Target, a DUF1016 N-terminal domain-containing protein from Bacteria (possibly one domain of it): MKQLNKKYNDEDNMLVNDLRSIVSKARSKAFAAVNYSLVERNWRIGQRIVEEEQNGASRAEYGKHVIEVASAALTEEFGKGFSETNIRTFRKFFLIFNDLEIQQTLSAESNLPKHQTLSDESSLLPQKGQTQSAQSELRLLPWSHYERLIRVEDKKAREWYAKEAFEQGWSFRTLNRNINILYYERLLISWSI

Binder, a 63-residue minibinder that serves as the first template: SEQELLNRFWDLLFQVAAGAITNEEAAEQLEELQDVFAEMKDSMDEDTVDELEDISRALEGAL

Predicted starting complex, target first:
Amino acid sequence: MKQLNKKYNDEDNMLVNDLRSIVSKARSKAFAAVNYSLVERNWRIGQRIVEEEQNGASRAEYGKHVIEVASAALTEEFGKGFSETNIRTFRKFFLIFNDLEIQQTLSAESNLPKHQTLSDESSLLPQKGQTQSAQSELRLLPWSHYERLIRVEDKKAREWYAKEAFEQGWSFRTLNRNINILYYERLLISWSI
Amino acid sequence: SEQELLNRFWDLLFQVAAGAITNEEAAEQLEELQDVFAEMKDSMDEDTVDELEDISRALEGAL
């Protein structure tokens, strides 16, 4: 936390801190909006890939074909970001995180009342009282964190790292380092002694 | 300065979130910012590097 600037008196420092908080919250909200769209897109792509593979009666060669077609088509229309490796990542993301928590988070966000920018009549809308439950249910990590977490093979470790990353606000670098050094696994050894 | 770079990454993220910039324009600006970031990274505060990396990754995924 930065020290208050001695250039300002106490009232000015309080104002500046409040304004900094307002800007920081707006930044966090913008990041969450972009991230929600990214996480939802990747989850839905993964879902659709798995559904198509099931239509092929779980034949391994059909699954490879599905990924090849998806990658080629999405790359042609939308550009980079849809390599076969990325499509496999989206598929794995859906399979690992298809529990009720992720699906409920995505559903709760899509059910949030959209903020209306028409200020004349819409400024009277009583949207404030009904947003509590949607806010309390949004538990989404950055996409990069999910990308890293799906490479953790042990389910208990993966769940522990996901929980800690969310609660502690770990950057990707911190998450990656803690996974690489087996931080959770070392804690388990410590606790058993 | 590292604060100016951080502000530019956040401003780009705001523009993308608001739909106020095309993906092509945003990708161009992101590439420019990533080049500057790569040049400055070794002299930057570690927490700022982590923040910039997270923003950069979110923009890369969205674009």

The binder is a bundle of three helices, and its first and third helices make most of the contact. Helix 1 lies along a target helix where Ala26, Ala30, Phe31 and Val34 form a nonpolar strip beside the positively charged Arg27. Helix 3 faces Ser144, Ser171, Phe172 and Arg173, a more polar region with a positive charge of its own. The structures are computed models, and each verdict on a mutation comes from a score predicted for the interface, not from a measurement. Whether any of these designs binds is unknown.

Each round mutates the current template, which is replaced only when a variant is predicted to be better.

Round 1: positions 14 and 16

Leucine takes the place of Phe14 and alanine that of Val16, both on binder helix 1. Phe14 packs on the target's Ala26 and Ala30; Val16 only grazes Val34. The pair is expected neither to help nor to hurt noticeably, and the template stays. Leu14 keeps a slight touch on Ala30 and Ala16 has no lasting contact, which suggests that this edge of the helix contributes little.

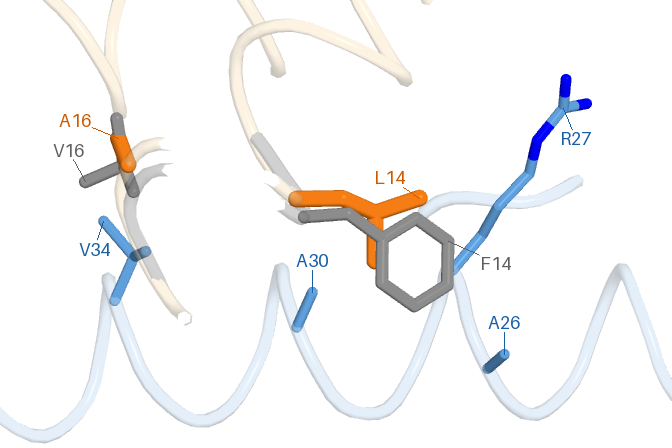
Leucine in place of Phe14 and alanine in place of Val16, near target residues Ala26, Arg27, Ala30 and Val34; old side chains are gray, new ones orange and target residues blue. Each close-up shows one of several predicted models, with close polar atoms joined by dashes; the text counts only contacts that most of the models share.

Round 2: position 10

Glutamate replaces Trp10, a helix 1 residue whose broad aromatic side chain packs on the target's Arg27 and Phe31. This mutation is expected to hurt badly, so the template is unchanged. The model no longer places the binder reliably, and no new contacts can be read. A likely reason is that a charged side chain cannot replace the aromatic surface lying against Phe31.

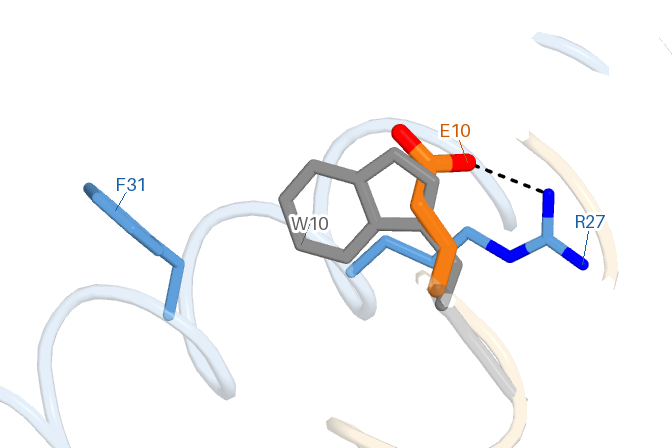
Glutamate in place of Trp10, near target residues Arg27 and Phe31.

Round 3: positions 13 and 54

Alanine replaces Leu13 on helix 1, which packs on the target's Phe31 and Val34. Leucine replaces Asp54 on helix 3, which packs on Ser171 and hydrogen-bonds to the backbone of Phe172. Together they are expected to hurt badly, and the template stands. The binding pose becomes uncertain. One mutation removes nonpolar bulk and the other a polar contact, but the pair cannot show which matters more.

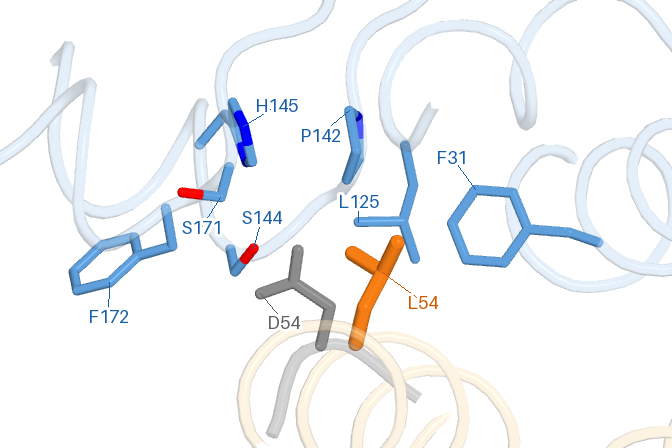
Leucine in place of Asp54, near target residues Phe31, Ser144, Ser171 and Phe172.

Round 4: positions 10 and 54

Arginine replaces Trp10, which covers the target's Arg27 and Phe31, and valine replaces Asp54, with its contacts to Ser171 and Phe172. Again a large loss is predicted, and the template is kept. No dependable pose emerges. Arg10 would bring a positive charge towards the target's Arg27, a probable source of repulsion, though the share due to Val54 is unknown.

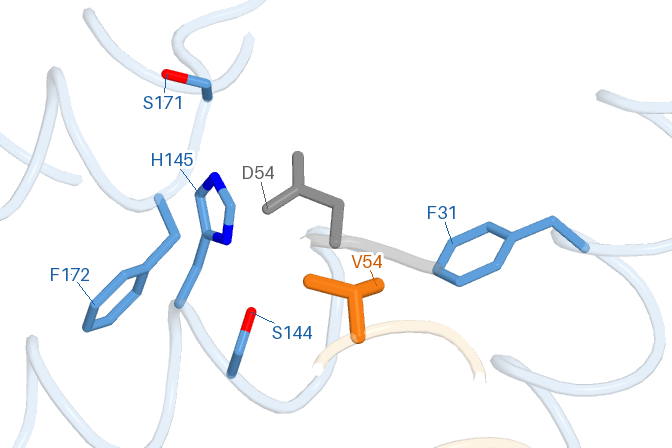
Valine in place of Asp54, near target residues Phe31, Ser144, Ser171 and Phe172.

Round 5: positions 13 and 58

Valine replaces Leu13, which packs on the target's Phe31 and Val34, and phenylalanine replaces Ala58, a small helix 3 residue resting on Phe31. The combination is expected to hurt, and the template remains. Phe58 does reach Phe31, Val34 and Asn35, while Val13 moves to Ala30. Asp50, however, loses its hydrogen bond and packing to Ser171, which may be part of the cost.

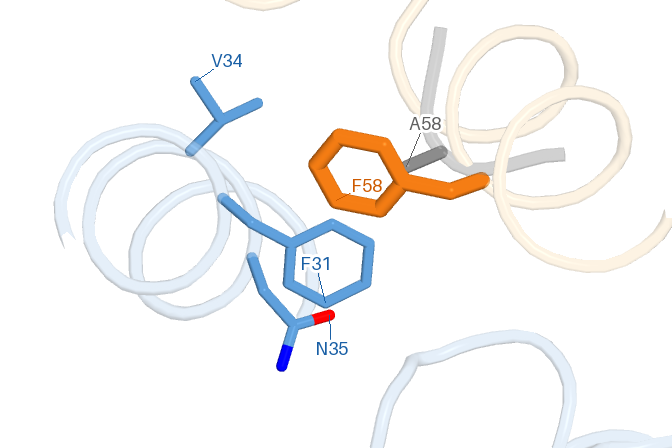
Phenylalanine in place of Ala58, near target residues Phe31, Val34 and Asn35.

Round 6: position 58

Glycine replaces Ala58, removing the small side chain that packs on the target's Phe31. The change is expected to hurt, so the template carries on as before. Gly58 makes only faint contact with Val34 and Leu38. The likely reason is lost nonpolar contact with Phe31.

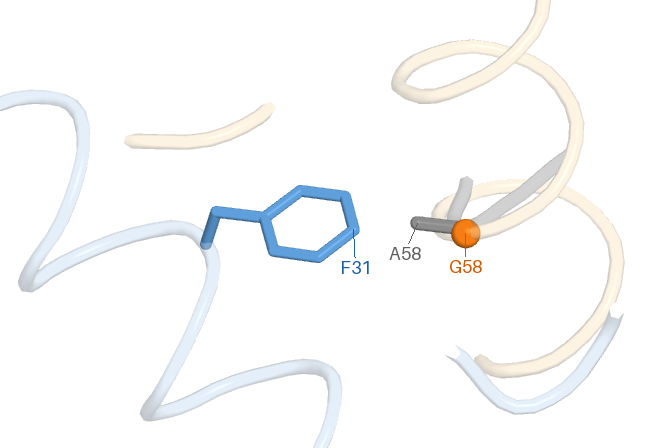
Glycine in place of Ala58, near target residue Phe31.

Round 7: position 46

Isoleucine replaces Glu46, which sits on helix 3 and lightly touches the target's Arg173. No real change is expected, and the template stays. Ile46 packs on Arg173, and Asp54 gains contact with Phe31. The added packing may simply offset the loss of a negative charge near a positive one.

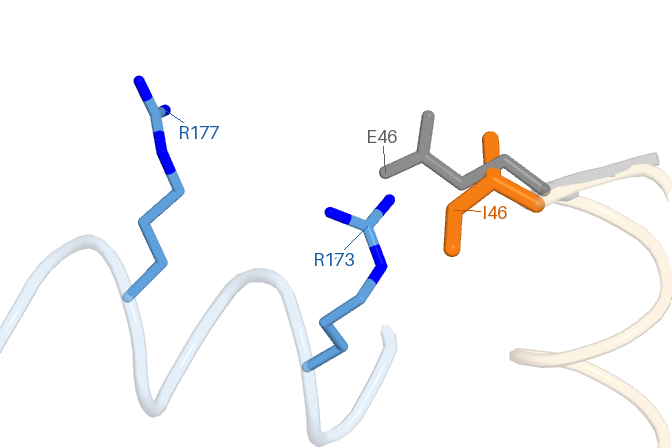
Isoleucine in place of Glu46, near target residues Arg173 and Arg177.

Round 8: positions 14 and 17

Glutamine replaces Phe14, which packs on the target's Ala26 and Ala30, and arginine replaces Ala17, which packs on Ala30. The outcome is predicted to be level with the template, which is retained. Gln14 contacts its surroundings only loosely, while Arg17 spreads over Ala30, Ala33 and Val34. Contact gained at one position may make up for contact lost at the other.

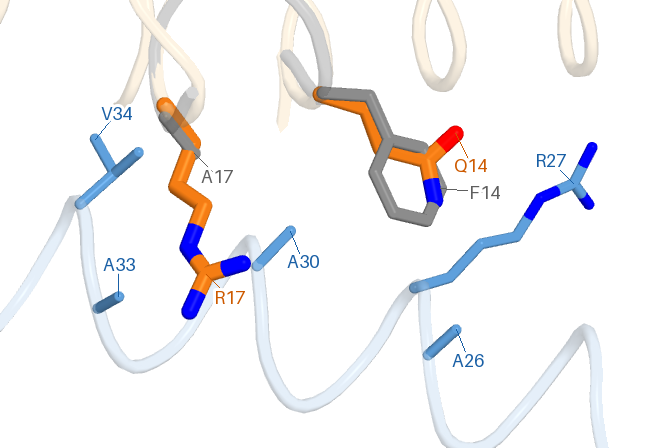
Glutamine in place of Phe14 and arginine in place of Ala17, near target residues Ala26, Arg27, Ala30, Ala33 and Val34.

Round 9: position 58

Tyrosine replaces Ala58, the small residue set against the target's Phe31. It is expected to hurt badly, and the template holds. The model loses confidence in how the two proteins meet. Tyrosine is much larger than alanine and carries a polar hydroxyl, so it probably fits poorly in this mostly nonpolar spot.

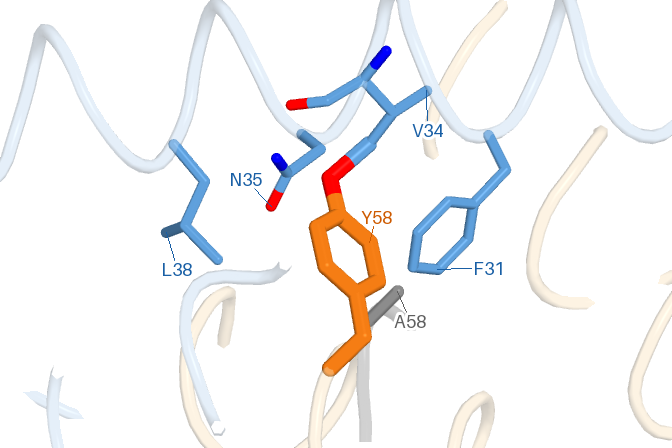
Tyrosine in place of Ala58, near target residues Phe31, Val34, Asn35 and Leu38.

Round 10: position 50

Phenylalanine replaces Asp50 on helix 3. Asp50 hydrogen-bonds to the target's Ser171 and forms a salt bridge with Arg173. A severe loss is predicted, leaving the template in place. The variant has no trustworthy pose. Phenylalanine is bulky and can form neither polar interaction, which plausibly accounts for the result.

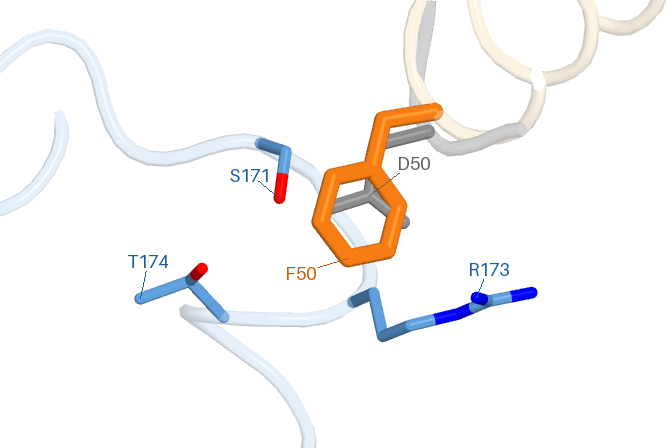
Phenylalanine in place of Asp50, near target residues Ser171, Arg173 and Thr174.

Round 11: positions 50 and 53

Tyrosine replaces Asp50, and phenylalanine replaces Glu53, one helical turn further on. Both original residues form salt bridges with the target's Arg173, and Asp50 also bonds to Ser171. The double mutation is expected to hurt badly, so the template is not replaced. Its pose cannot be relied on. Two negative charges facing Arg173 disappear at once, a likely reason for the loss.

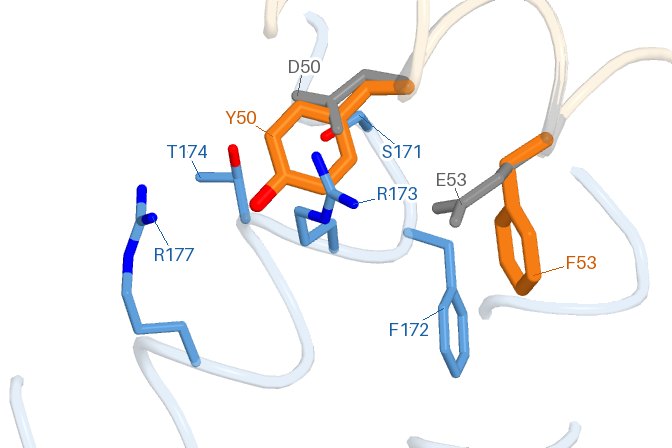
Tyrosine in place of Asp50 and phenylalanine in place of Glu53, laid onto the earlier design's pose near target residues Ser171, Phe172 and Arg173.

Round 12: positions 14 and 54

Tyrosine replaces Phe14, which packs on the target's Ala26 and Ala30, and leucine replaces Asp54, which contacts Ser171 and the backbone of Phe172. The pair is expected to hurt, and the template persists. Tyr14 keeps the old packing and adds Arg27, including a hydrogen bond to its backbone. Leu54 shifts to Phe31 and Pro142, and Arg57 loses Ser144. The lost polar contacts of Asp54 may outweigh the gains.

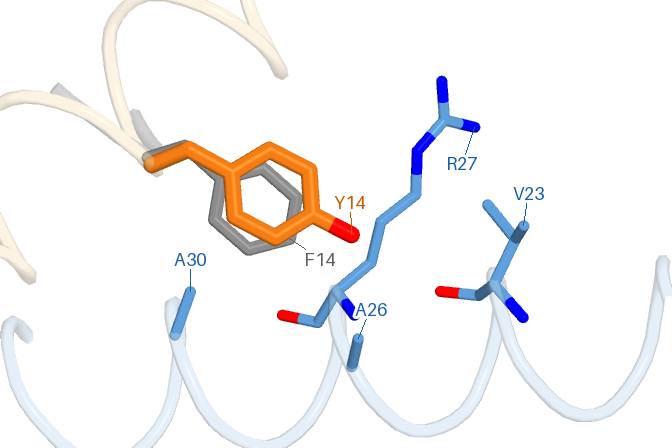
Tyrosine in place of Phe14, near target residues Val23, Ala26, Arg27 and Ala30.

Round 13: positions 45 and 49

Glutamate replaces Asp45, a loop residue without steady target contact, and alanine replaces Val49, which packs on the target's Arg173. This pair is expected to help, and it becomes the template. Neither new residue holds a steady contact, but the neighboring Glu46 now packs on Arg173. That pairing of opposite charges may contribute; the contacts do not settle which mutation matters.

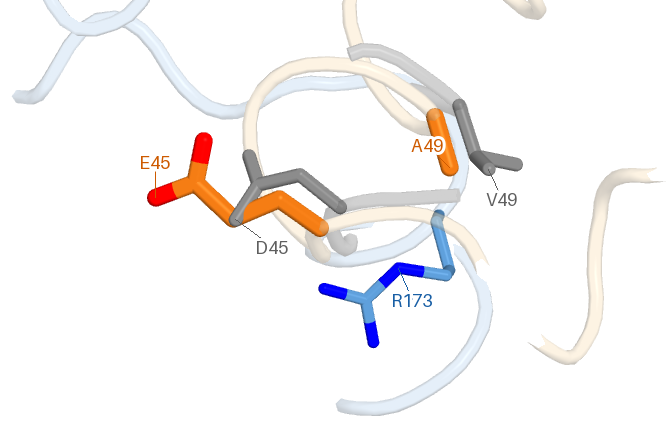
Glutamate in place of Asp45 and alanine in place of Val49, near target residue Arg173.

Round 14: position 58

Leucine replaces Ala58, which packs on the target's Phe31. The mutation is expected to help greatly, and the new template carries it. Leu58 packs on Phe31, Val34 and Asn35. Its added nonpolar bulk probably suits Phe31 and Val34, although Phe58 reached the same three residues in a poorer variant, so contacts alone do not explain the gain.

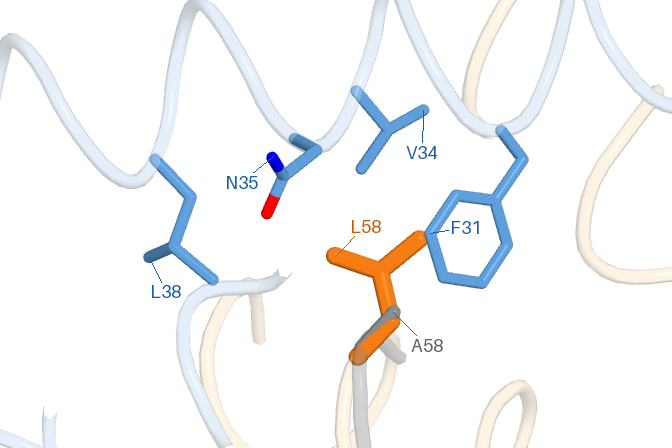
Leucine in place of Ala58, near target residues Phe31, Val34, Asn35 and Leu38.

Round 15: positions 7 and 13

Proline replaces Asn7, which hydrogen-bonds to the target's Arg27, and alanine replaces Leu13, which packs on Phe31 and Val34. Together they are expected to hurt, and the template is kept. Pro7 merely brushes Arg27, and Ala13 does the same to Val34. A lost hydrogen bond and lost nonpolar bulk are both plausible causes.

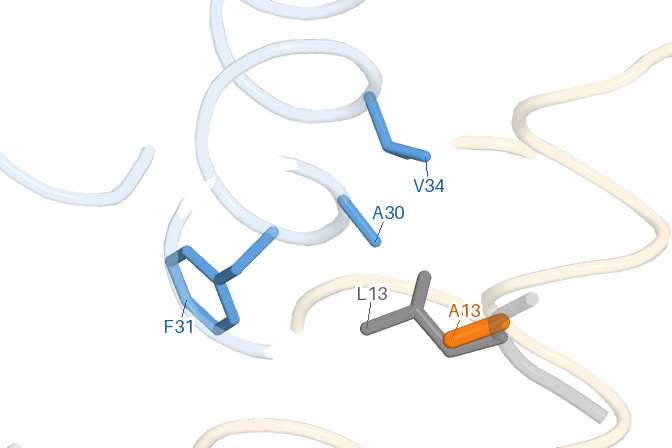
Alanine in place of Leu13, near target residues Ala30, Phe31 and Val34.

Round 16: position 13

Valine replaces Leu13, again exchanging a side chain that packs on the target's Phe31 and Val34. It is expected to make little difference, and the template stays. Val13 packs on Ala30 instead, while Val16 picks up Val34. The nonpolar contact seems to be redistributed rather than lost.

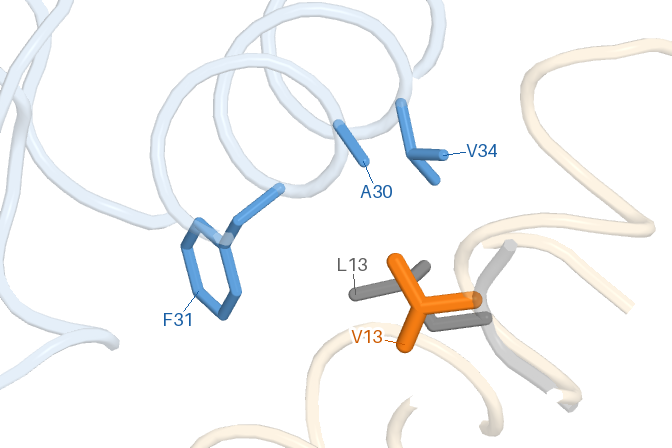
Valine in place of Leu13, near target residues Ala30, Phe31 and Val34.

Round 17: positions 14 and 41

Isoleucine replaces Phe14, which now packs on the target's Ala26, Arg27 and Ala30. Glutamate replaces Lys41, a helix 2 residue with no steady contact in this template. The pair is expected to help and is carried forward. Ile14 touches the target only lightly, but Glu41 forms a salt bridge with Arg173, as does Glu53, while Glu46 gives its own up. Reversing the charge at position 41 is the likelier source of the gain, though the two mutations are not separated.

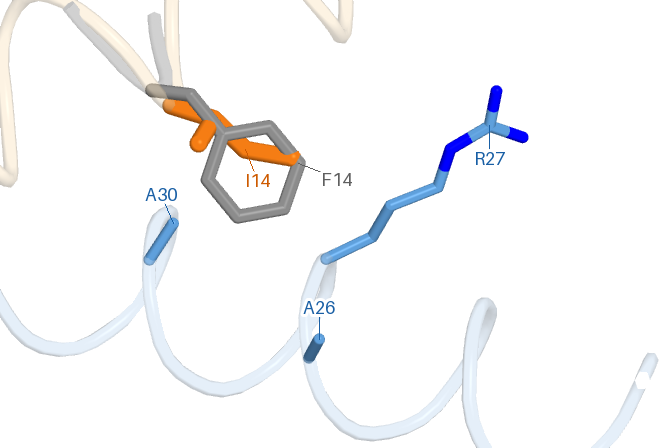
Isoleucine in place of Phe14, near target residues Ala26, Arg27 and Ala30.

Round 18: positions 50 and 61

Glycine replaces Asp50, with its contacts to the target's Ser171 and Arg173, and methionine replaces Gly61, which lies lightly against Leu38 and Arg41. No clear change is expected, so the template stays. Gly50 barely meets its old partners, whereas Met61 packs on Leu38 and Trp143, and Leu58 and Ala62 also reach Leu38. The new nonpolar contact may compensate for the lost charge pairing.

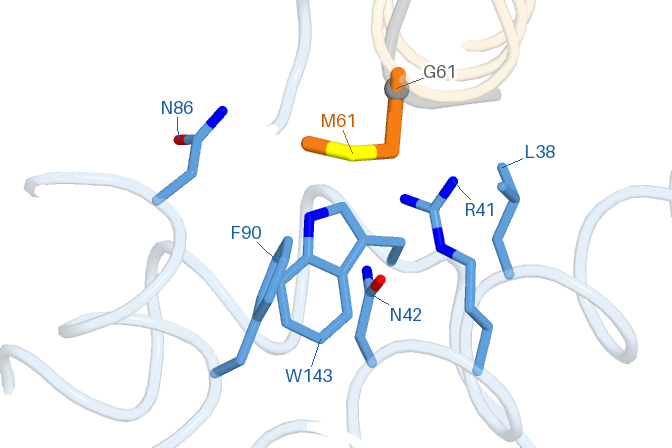
Methionine in place of Gly61, near target residues Leu38, Arg41 and Trp143.

The outcome

The best design overall is the template set in round 17, predicted to be far better than the starting binder. It carries Ile14, Glu41, Glu45, Ala49 and Leu58: SEQELLNRFWDLLIQVAAGAITNEEAAEQLEELQDVFAEMEDSMEEDTADELEDISRLLEGAL

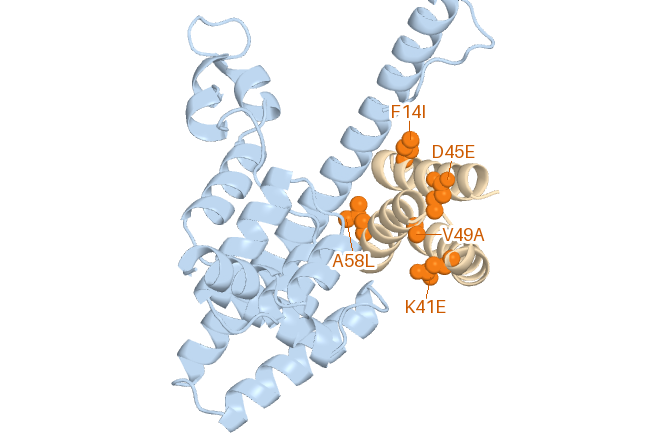
The whole final complex, with the target in pale blue, the binder in pale orange and the side chains that differ from the start as orange spheres.

What this target wants from a binder

The predictions favor a nonpolar helix 1 face against Phe31 and Val34. Trp10 is best left aromatic: glutamate alone is predicted to be very damaging there. Position 13 accepts leucine or valine, while alanine appears only in weaker pairs. Position 14 is tolerant, since leucine, glutamine and isoleucine all occur in variants that hold level or improve. Asn7 is worth keeping for its hydrogen bond to Arg27, though its proline variant was tested only alongside Ala13.

Position 58 calls for a mid-sized nonpolar side chain. Leucine is strongly favored over alanine, glycine is too small, and tyrosine is to be avoided; phenylalanine also looks unfavorable, but was tried only with Val13.

Around Arg173, the predictions favor negative charge, supplied in the final design by Glu41, Asp50 and Glu53. Bulky aromatics at position 50 are to be avoided, yet glycine there is tolerated when Met61 is present, so Asp50 is not strictly essential. Asp54 suits Ser171 and the backbone of Phe172, and every variant that replaces it with a nonpolar residue is predicted to be worse, though always with a second mutation.